# Nanobody mutations at the interface with an HTH luxR-type domain-containing protein

The starting design was a 120-residue nanobody that had no reliably modelled position on its target, an HTH luxR-type domain-containing protein. All structures were computed, and every effect on binding was a call made from a model's assessment of the interface, not a measurement.

Target sequence: MNYKDTSDEDLVVAVNGDSMEAFEELYDRYWSKLYLAAQKRIHSNEHAEEMVQDFFTHLWFNRKKLVLKKNFSTYAFTAIRYQVLNFIDKENVRRNYMDHLSANVASFDNSTEETVFLHNLHESIEREVNRLPEKCRMVFNLSRNAQKNNKEIADEMDISEKTVEKHLTKAIKRLRVSLNDALFLIVLLLLR

Starting nanobody: EVQLVESGGGLVQAGGSLRLSCAASGFNFRGAGMYWYRQAPGKEREWVAAIADEENINYADSVKGRFTISRDNSKNTVYLQMNSLKPEDTAVYYCNVEIFKRSFRPEDYWGQGTQVTVSS

Predicted complex (target, then binder):
């Protein structure tokens, strides 16, 4: 199905009907715009990427429950603005919020069908993860499988947190190139 | 405890202008997307305008170029400036907010509405 001429609102309807292709089209239309909106205000590439990742993760994971009666662009930018403002507020308080972030995203639908779908996609992704450079693969797996924050990973691998960030960024960048858009989105879900 | 209170509606001649206000309380206004909807008698509620921030504003085609949405975060207020009003703009105008709490599922809240009547 070619969705390039389809309205955003019709794409959302198709995504509600499990169309991965419609989801990829929304991703292609909005990823850079949402990223730049976030990055402009927080000046952190990694946090801006995380915010956009969280948005698209939510959109897909809750697609069957999401009744979008509104302009999609406004919905998307509002979601990012909410995360930016929360990030700024937490930065001003200077609190350790990594535990908070790791606890705040939960699966909204635990159906057997969704679990099987994610498992099959996960198997497809493992092949590309095994092709990552070793240190990138180790950091990625500790983040994905062990749910460790960058400080915990740094301590375990005896490297700096900045080096962990570089390895994770490199892993994500390589997977973005080697996976199609739908599989890359599942990689983003797995890093939760 | 979320409250949205619309004001500024009334009777106006075709070609005239009105400015609607929506005073908001009970949530983090700066992080919220704000919307205007309208409902004419016997018709379904329809979207009019939306604002996430000053760079992300959207309008329905029927009002583009005539209506302007804006927000004042210091007053927790969203505005709809309506110019070049037509009889077809006659409706109850509703303020609406989407609030994101700990998840990405927004909760919708609505005001009681303000009547706008445009005479020929």

Residues were numbered sequentially along each chain, with no antibody scheme. All mutations were in the nanobody, and each variant was built on and compared with the best design so far, called the baseline.

## CDR3 and its neighbouring loops

A50Y/F100V/R102Y/F104N enlarged a CDR2 alanine and replaced an arginine and both phenylalanines of CDR3, none with assignable contacts. The predicted change in binding was a decrease. The nanobody still lacked a dependable pose, so contacts could not explain the loss.

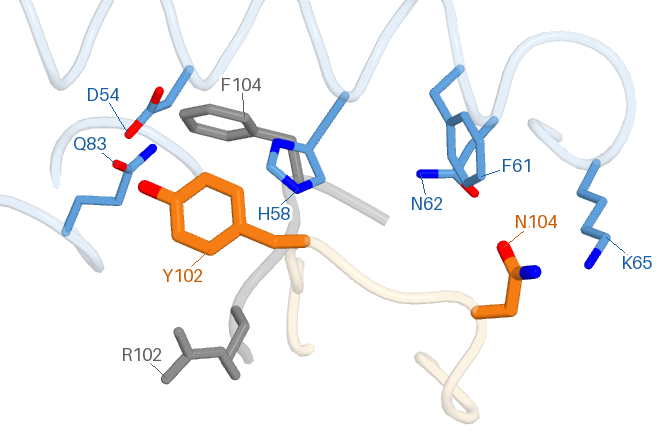
F104N and R102Y near target D54, H58, F61, N62, K65 and Q83, with the old binder laid onto the new pose (old side chains gray, new ones orange, target residues blue). Here and below, any dashes link polar atoms that lie close in one sampled model; the description keeps to bonds found in a majority of the models.

R102Y/S103Y/F104M/R105S rewrote a stretch of CDR3 whose partners were likewise unknown. When it was applied, binding was expected to stay about the same, and the baseline was retained. Binder Y103 lay against target H58, M104 met target H58, A79 and Q83, and S105 grazed target N62, while Y102 found no lasting partner.

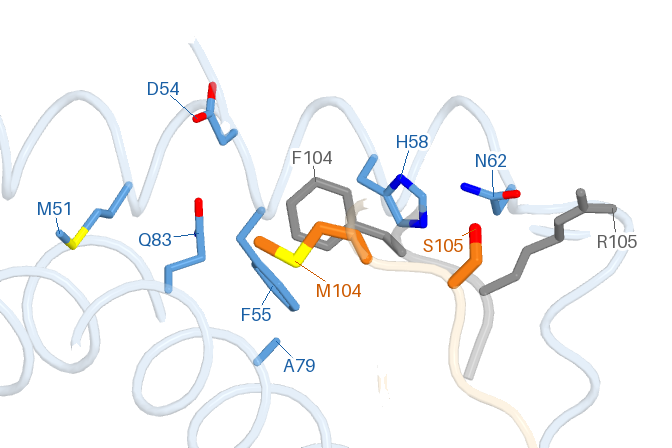
F104M and R105S beside target M51, D54, F55, H58, N62, A79 and Q83.

G31A/R102G added a methyl group in CDR1 and removed a long, charged side chain from CDR3, again at positions without defined contacts. With this pair, predicted binding improved greatly, and the variant became the baseline. The nanobody now sat on a largely helical surface, with A31 brushing target T78 and L85 and the G102 backbone hydrogen bonding to target Y82. Glycine may have let CDR3 bend into a better fit, although neither mutation was tested alone.

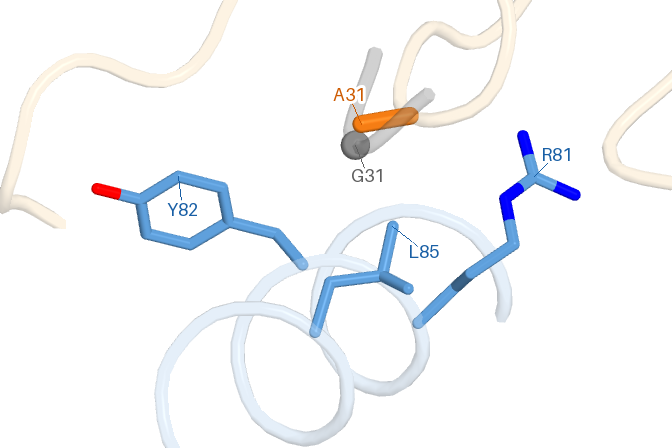
G31A beside target R81, Y82 and L85.

## The target surface from H58 to Q83

G33T/A52M/N56L/N96D altered all three loops. Binder G33 had grazed target T78, A52 had rested on target F77 and T78, N56 had met target F77, and N96 had hydrogen bonded to target K70. The computed effect on binding was a large decrease, and no reliable pose remained. Crowding near target T78 and loss of the hydrogen bond were both plausible causes.

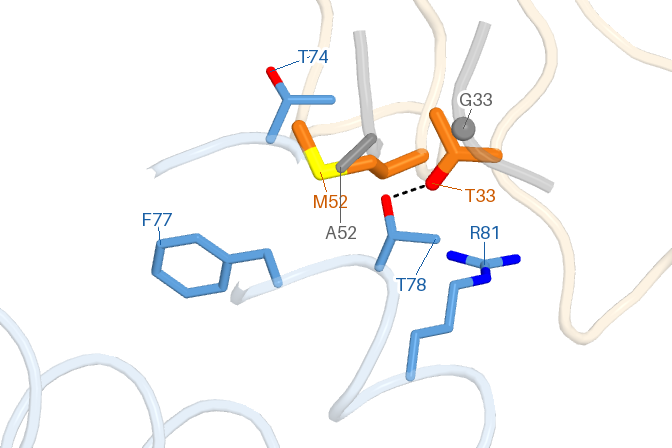
A52M and G33T with target T74, F77, T78 and R81.

Y35L/F104L exchanged two rings for leucines. Binder Y35 had lain against target K70 and T74, while F104 had nestled among target D54, F55, H58, A79 and Q83, its backbone hydrogen bonded to target Y75. When the pair was applied, contact with the target was expected to weaken sharply. Placement became uncertain, perhaps because leucine, though hydrophobic, lacks a broad, flat face.

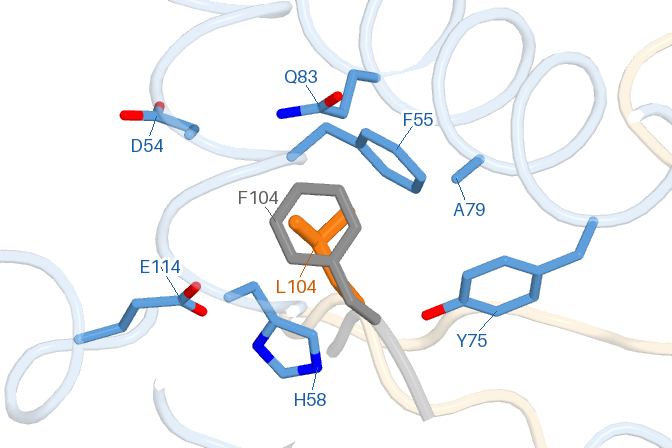
F104L with target D54, F55, H58, Y75, A79, Q83 and E114.

A52M/F104N lengthened the alanine facing target F77 and T78 and put an amide in place of the ring beside target H58. With these mutations, predicted binding weakened severely. The pose was no longer defined, possibly because one site was overfilled and the other underfilled.

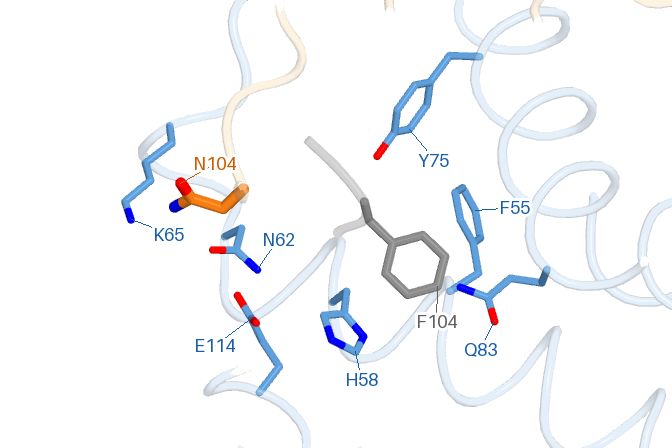
F104N near target F55, H58, N62, K65, Y75, Q83 and E114, with the variant laid onto the earlier design's pose.

In N28D/K101R/S103P/R105S, binder N28 and S103 had lacked steady partners, K101 had skimmed target Y82, and R105 had leaned on target K65. The predicted change in binding was essentially none, and the variant was not kept. Binder R101 still skimmed target Y82, P103 brushed target H58 and Y82, and S105 made no lasting contact. Binder F104 lost its packing on target D54 and A79 and its bond to target Y75, which suggested some tolerance in how the ring was seated.

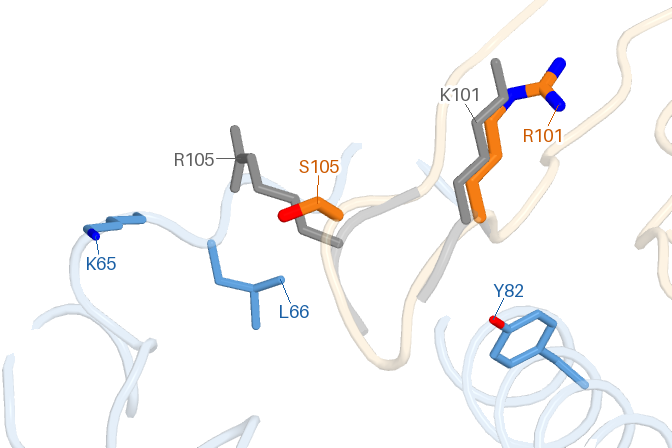
R105S and K101R with target K65, L66 and Y82.

A32Y/K101V/F104Y/D108K changed residues that had lightly touched target T78 and Y82, added a hydroxyl to the ring beside target H58, and reversed the charge paired with target K70. When it was applied, the modelled interaction weakened greatly. No trustworthy pose remained. Repulsion between binder K108 and target K70 was one likely contributor, though either new tyrosine might also have fitted poorly.

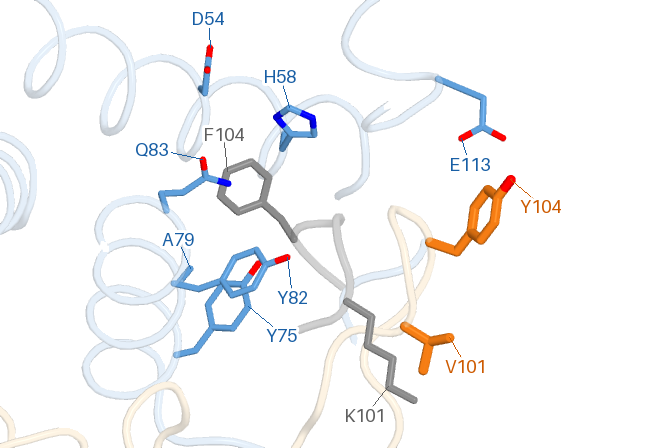
F104Y and K101V near target D54, H58, Y75, A79, Y82, Q83 and E113, with the variant laid onto the earlier design's pose.

Y35S/N56L removed the ring lying on target K70 and T74 and made the residue beside target F77 hydrophobic. With this pair, computed binding fell steeply, and the nanobody had no settled position. Serine probably could not replace the packing surface of tyrosine, but the leucine may have shared the blame.

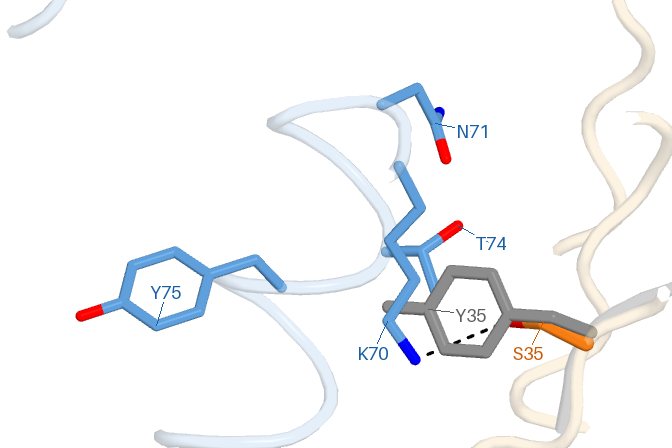
Y35S with target K70, N71, T74 and Y75.

G33Y/R105D placed a ring where glycine had grazed target T78 and an acid where arginine had leaned on target K65. The predicted result was a large decrease in binding, with no dependable pose. Aspartate could in principle attract the lysine, but any benefit may have been outweighed by bulk at binder position 33.

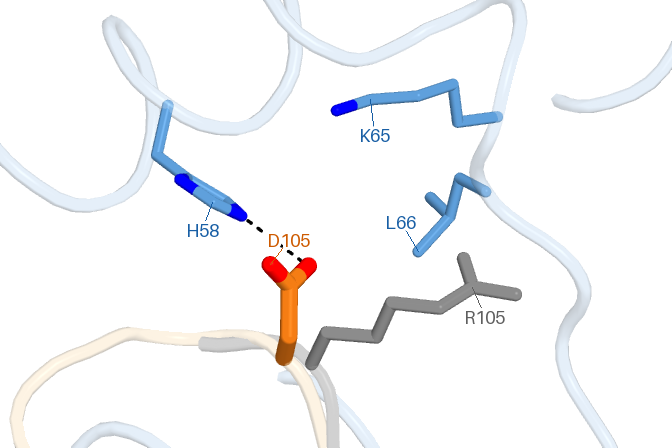
R105D with target H58, K65 and L66.

A52I/R105Y introduced a branched side chain at the contact with target F77 and T78 and a ring at the contact with target K65. When both were applied, binding was expected to weaken markedly. The pose was again unresolved. Every enlargement of binder A52 had ended this way, which suggested a tight space, although other mutations always accompanied it.

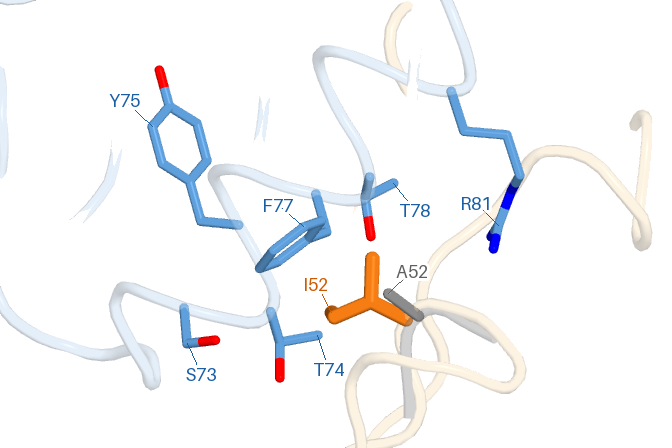
A52I near target S73, T74, Y75, F77, T78 and R81, with the variant laid onto the earlier design's pose.

## The target loop at K70 and the adjoining helix

N58T/N96R/E98S/R105L changed a group of polar residues. Binder N58 had hydrogen bonded to target N71 and T74, N96 and E98 had engaged target K70, and R105 had touched target K65. With these mutations, predicted binding weakened. Binder T58 kept only the bond to target N71, R96 lay on target K69, S98 grazed target T78, and L105 met target N62, K65 and L66. The new packing apparently did not repay the interactions lost at target K70 and T74.

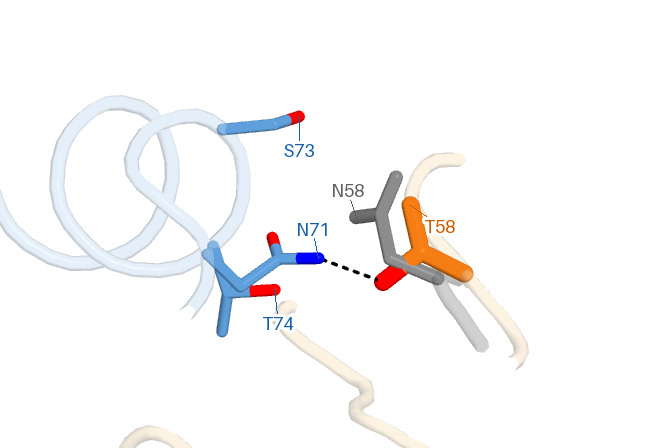
N58T with target N71, S73 and T74.

N56V/F100M replaced the amide beside target F77 and the ring that had spanned target Y75, T78, A79 and Y82. The computed change in binding was a decrease. Both new residues kept the same partners, so the contacts alone did not explain it. Flexible methionine may have fitted less snugly, or binder position 56 may have favored a polar group.

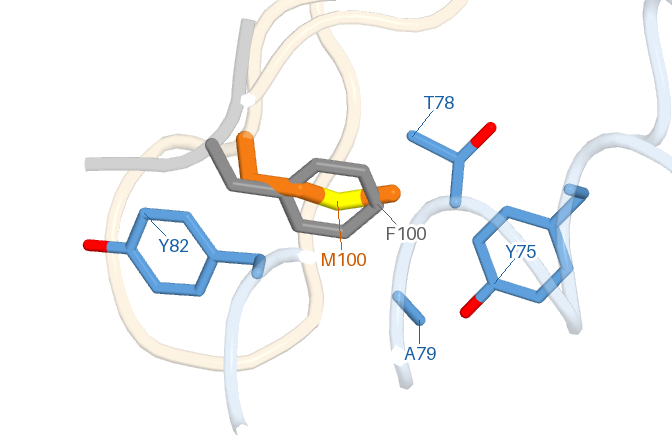
F100M with target Y75, T78, A79 and Y82.

A50T/N58Y enlarged both the alanine resting on target T74 and the asparagine bonded to target N71 and T74. When the pair was applied, contact was predicted to weaken drastically. The nanobody could not be placed reliably, consistent with crowding around target T74 or disruption of the hydrogen bonds.

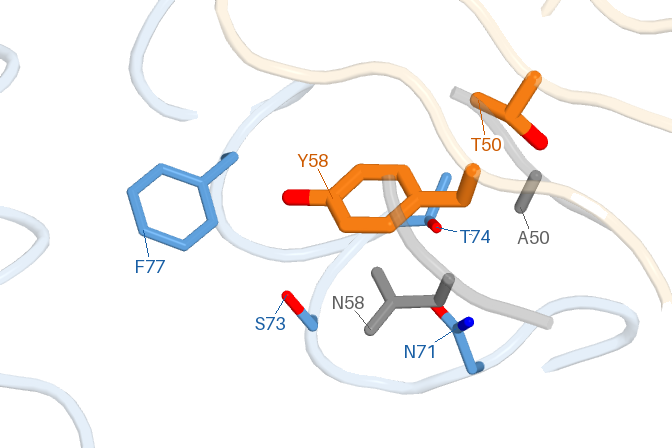
N58Y and A50T with target N71, S73, T74 and F77.

N58T/F100W shortened the same hydrogen-bonding residue and enlarged the ring lying across target Y75, T78, A79 and Y82. With this combination, modelled binding weakened greatly, and the pose became uncertain. Because an earlier variant carrying N58T had kept its pose, the bulk of tryptophan was the likelier cause.

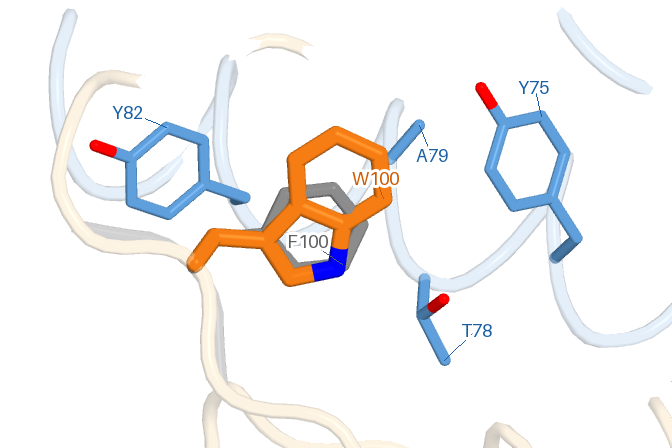
F100W with target Y75, T78, A79 and Y82.

## Around target Y82 and F77

M34L/K101R made two conservative exchanges, at a CDR1 residue without steady target contact and a CDR3 residue that had skimmed target Y82. The predicted change in binding was an increase, and both mutations joined the baseline. Binder L34 still had no partner, R101 still skimmed target Y82, and a salt bridge from binder D53 to target R81 disappeared. The contacts thus left the gain unexplained, though leucine may have altered how CDR1 was supported.

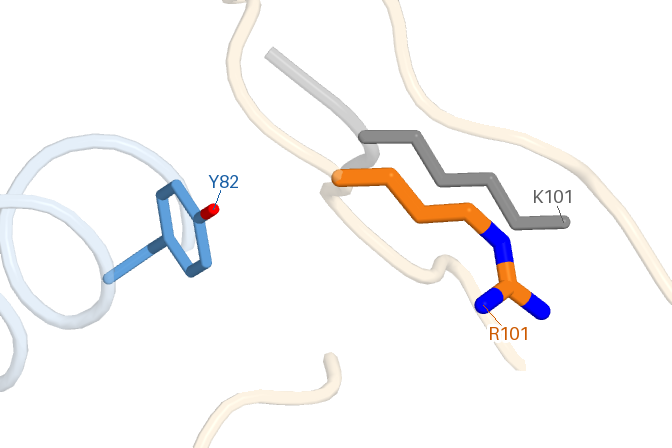
K101R beside target Y82, with the old binder laid onto the new pose.

E55L/N56M/E98T/F104Q replaced, respectively, a salt-bridge partner of target K40, residues lying on target F77 and K70, and the ring beside target H58. When it was applied, binding was expected to weaken severely. The nanobody adopted a different pose, with L55 on target L168 and I172 and M56 on target H58, F61 and L188. Binder T98 met target M20 and hydrogen bonded to target W60, while Q104 grazed target Y27. Removing several anchors together probably cost the nanobody its former site.

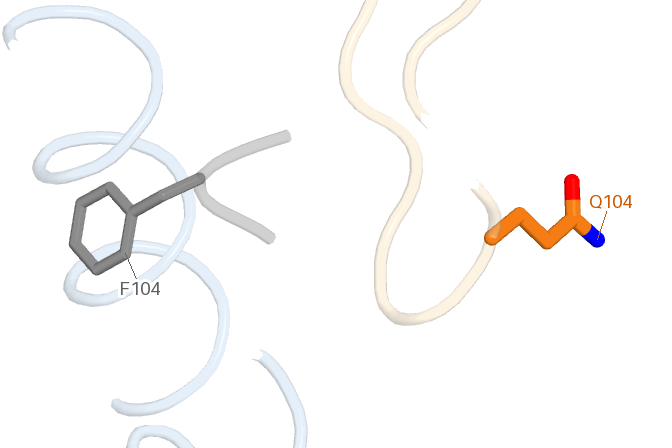
F104Q, with the old binder laid onto the new pose and no target residue close enough to draw.

In N28D/N56D/I99V/R105S, binder N28 and I99 had lacked steady contacts, N56 had rested on target F77, and R105 had lain against the similarly charged target K65. With these mutations, predicted binding improved, and all were carried forward. Binder D56 packed against target S73 and F77 and hydrogen bonded to target S73 and the backbone of target T74. Binder S105 brushed target H58, while binder D28 and V99 remained without partners. Elsewhere, binder R30 left the like charge of target R81 and formed a salt bridge with target D89, A31 settled on target Y82, and W47 lost contact with target N71. New hydrogen bonds and reduced repulsion plausibly helped, but no mutation was isolated.

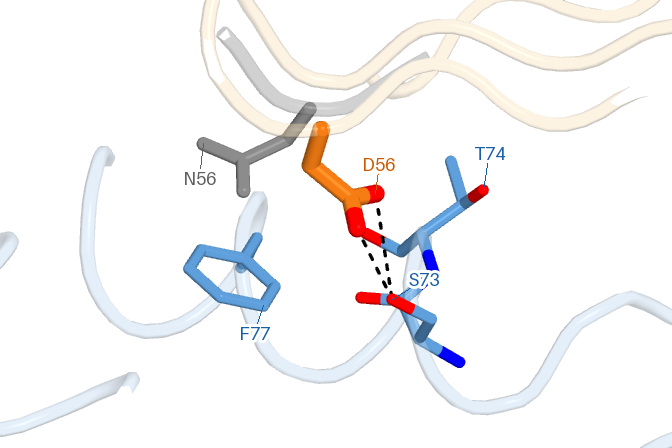
N56D with target S73, T74 and F77.

## The interface as a whole

The best design carried N28D/G31A/M34L/N56D/I99V/K101R/R102G/R105S. It was predicted to bind far better than the starting nanobody, although its interface was modelled with only moderate confidence.

Final nanobody: EVQLVESGGGLVQAGGSLRLSCAASGFDFRAAGLYWYRQAPGKEREWVAAIADEEDINYADSVKGRFTISRDNSKNTVYLQMNSLKPEDTAVYYCNVEVFRGSFSPEDYWGQGTQVTVSS

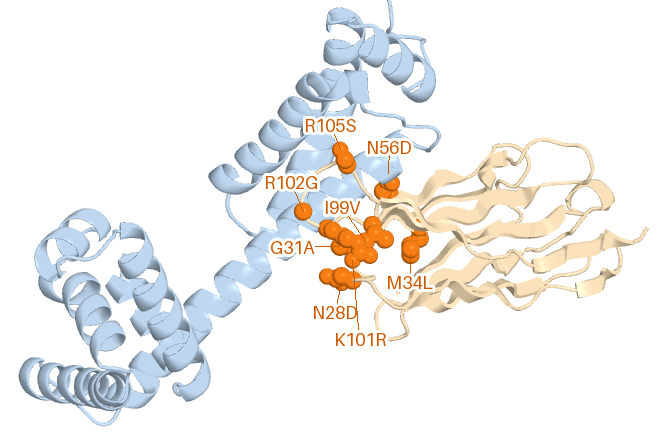
The whole final complex, with the target pale blue, the binder pale orange and side chains that differ from the start as orange spheres.

The predictions favored a binder with two CDR3 phenylalanines on the target's helices, F100 across target Y75, T78, A79 and Y82 and F104 among target D54, F55, H58, A79 and Q83. Between them they favored glycine at 102, introduced together with alanine at 31, with the loop's backbone bonded to target Y82. Binder positions 33, 50 and 52 fared best when small, facing the target helix at T74, F77 and T78.

Around this core, the favored chemistry was polar. Binder Y35, Y37, N96, E98 and D108 surrounded target K70, supplying rings, a hydrogen bond and a countercharge. Binder D56 and N58 hydrogen bonded along target N71, S73 and T74, while binder E55 and R30 paired with target K40 and D89, respectively.

The predictions disfavored variants that enlarged the small residues, replaced binder Y35, F100 or F104 in the seated design, made position 56 hydrophobic, or brought positive charge toward target K70. Because mutations always came in groups, each of these preferences remained an inference.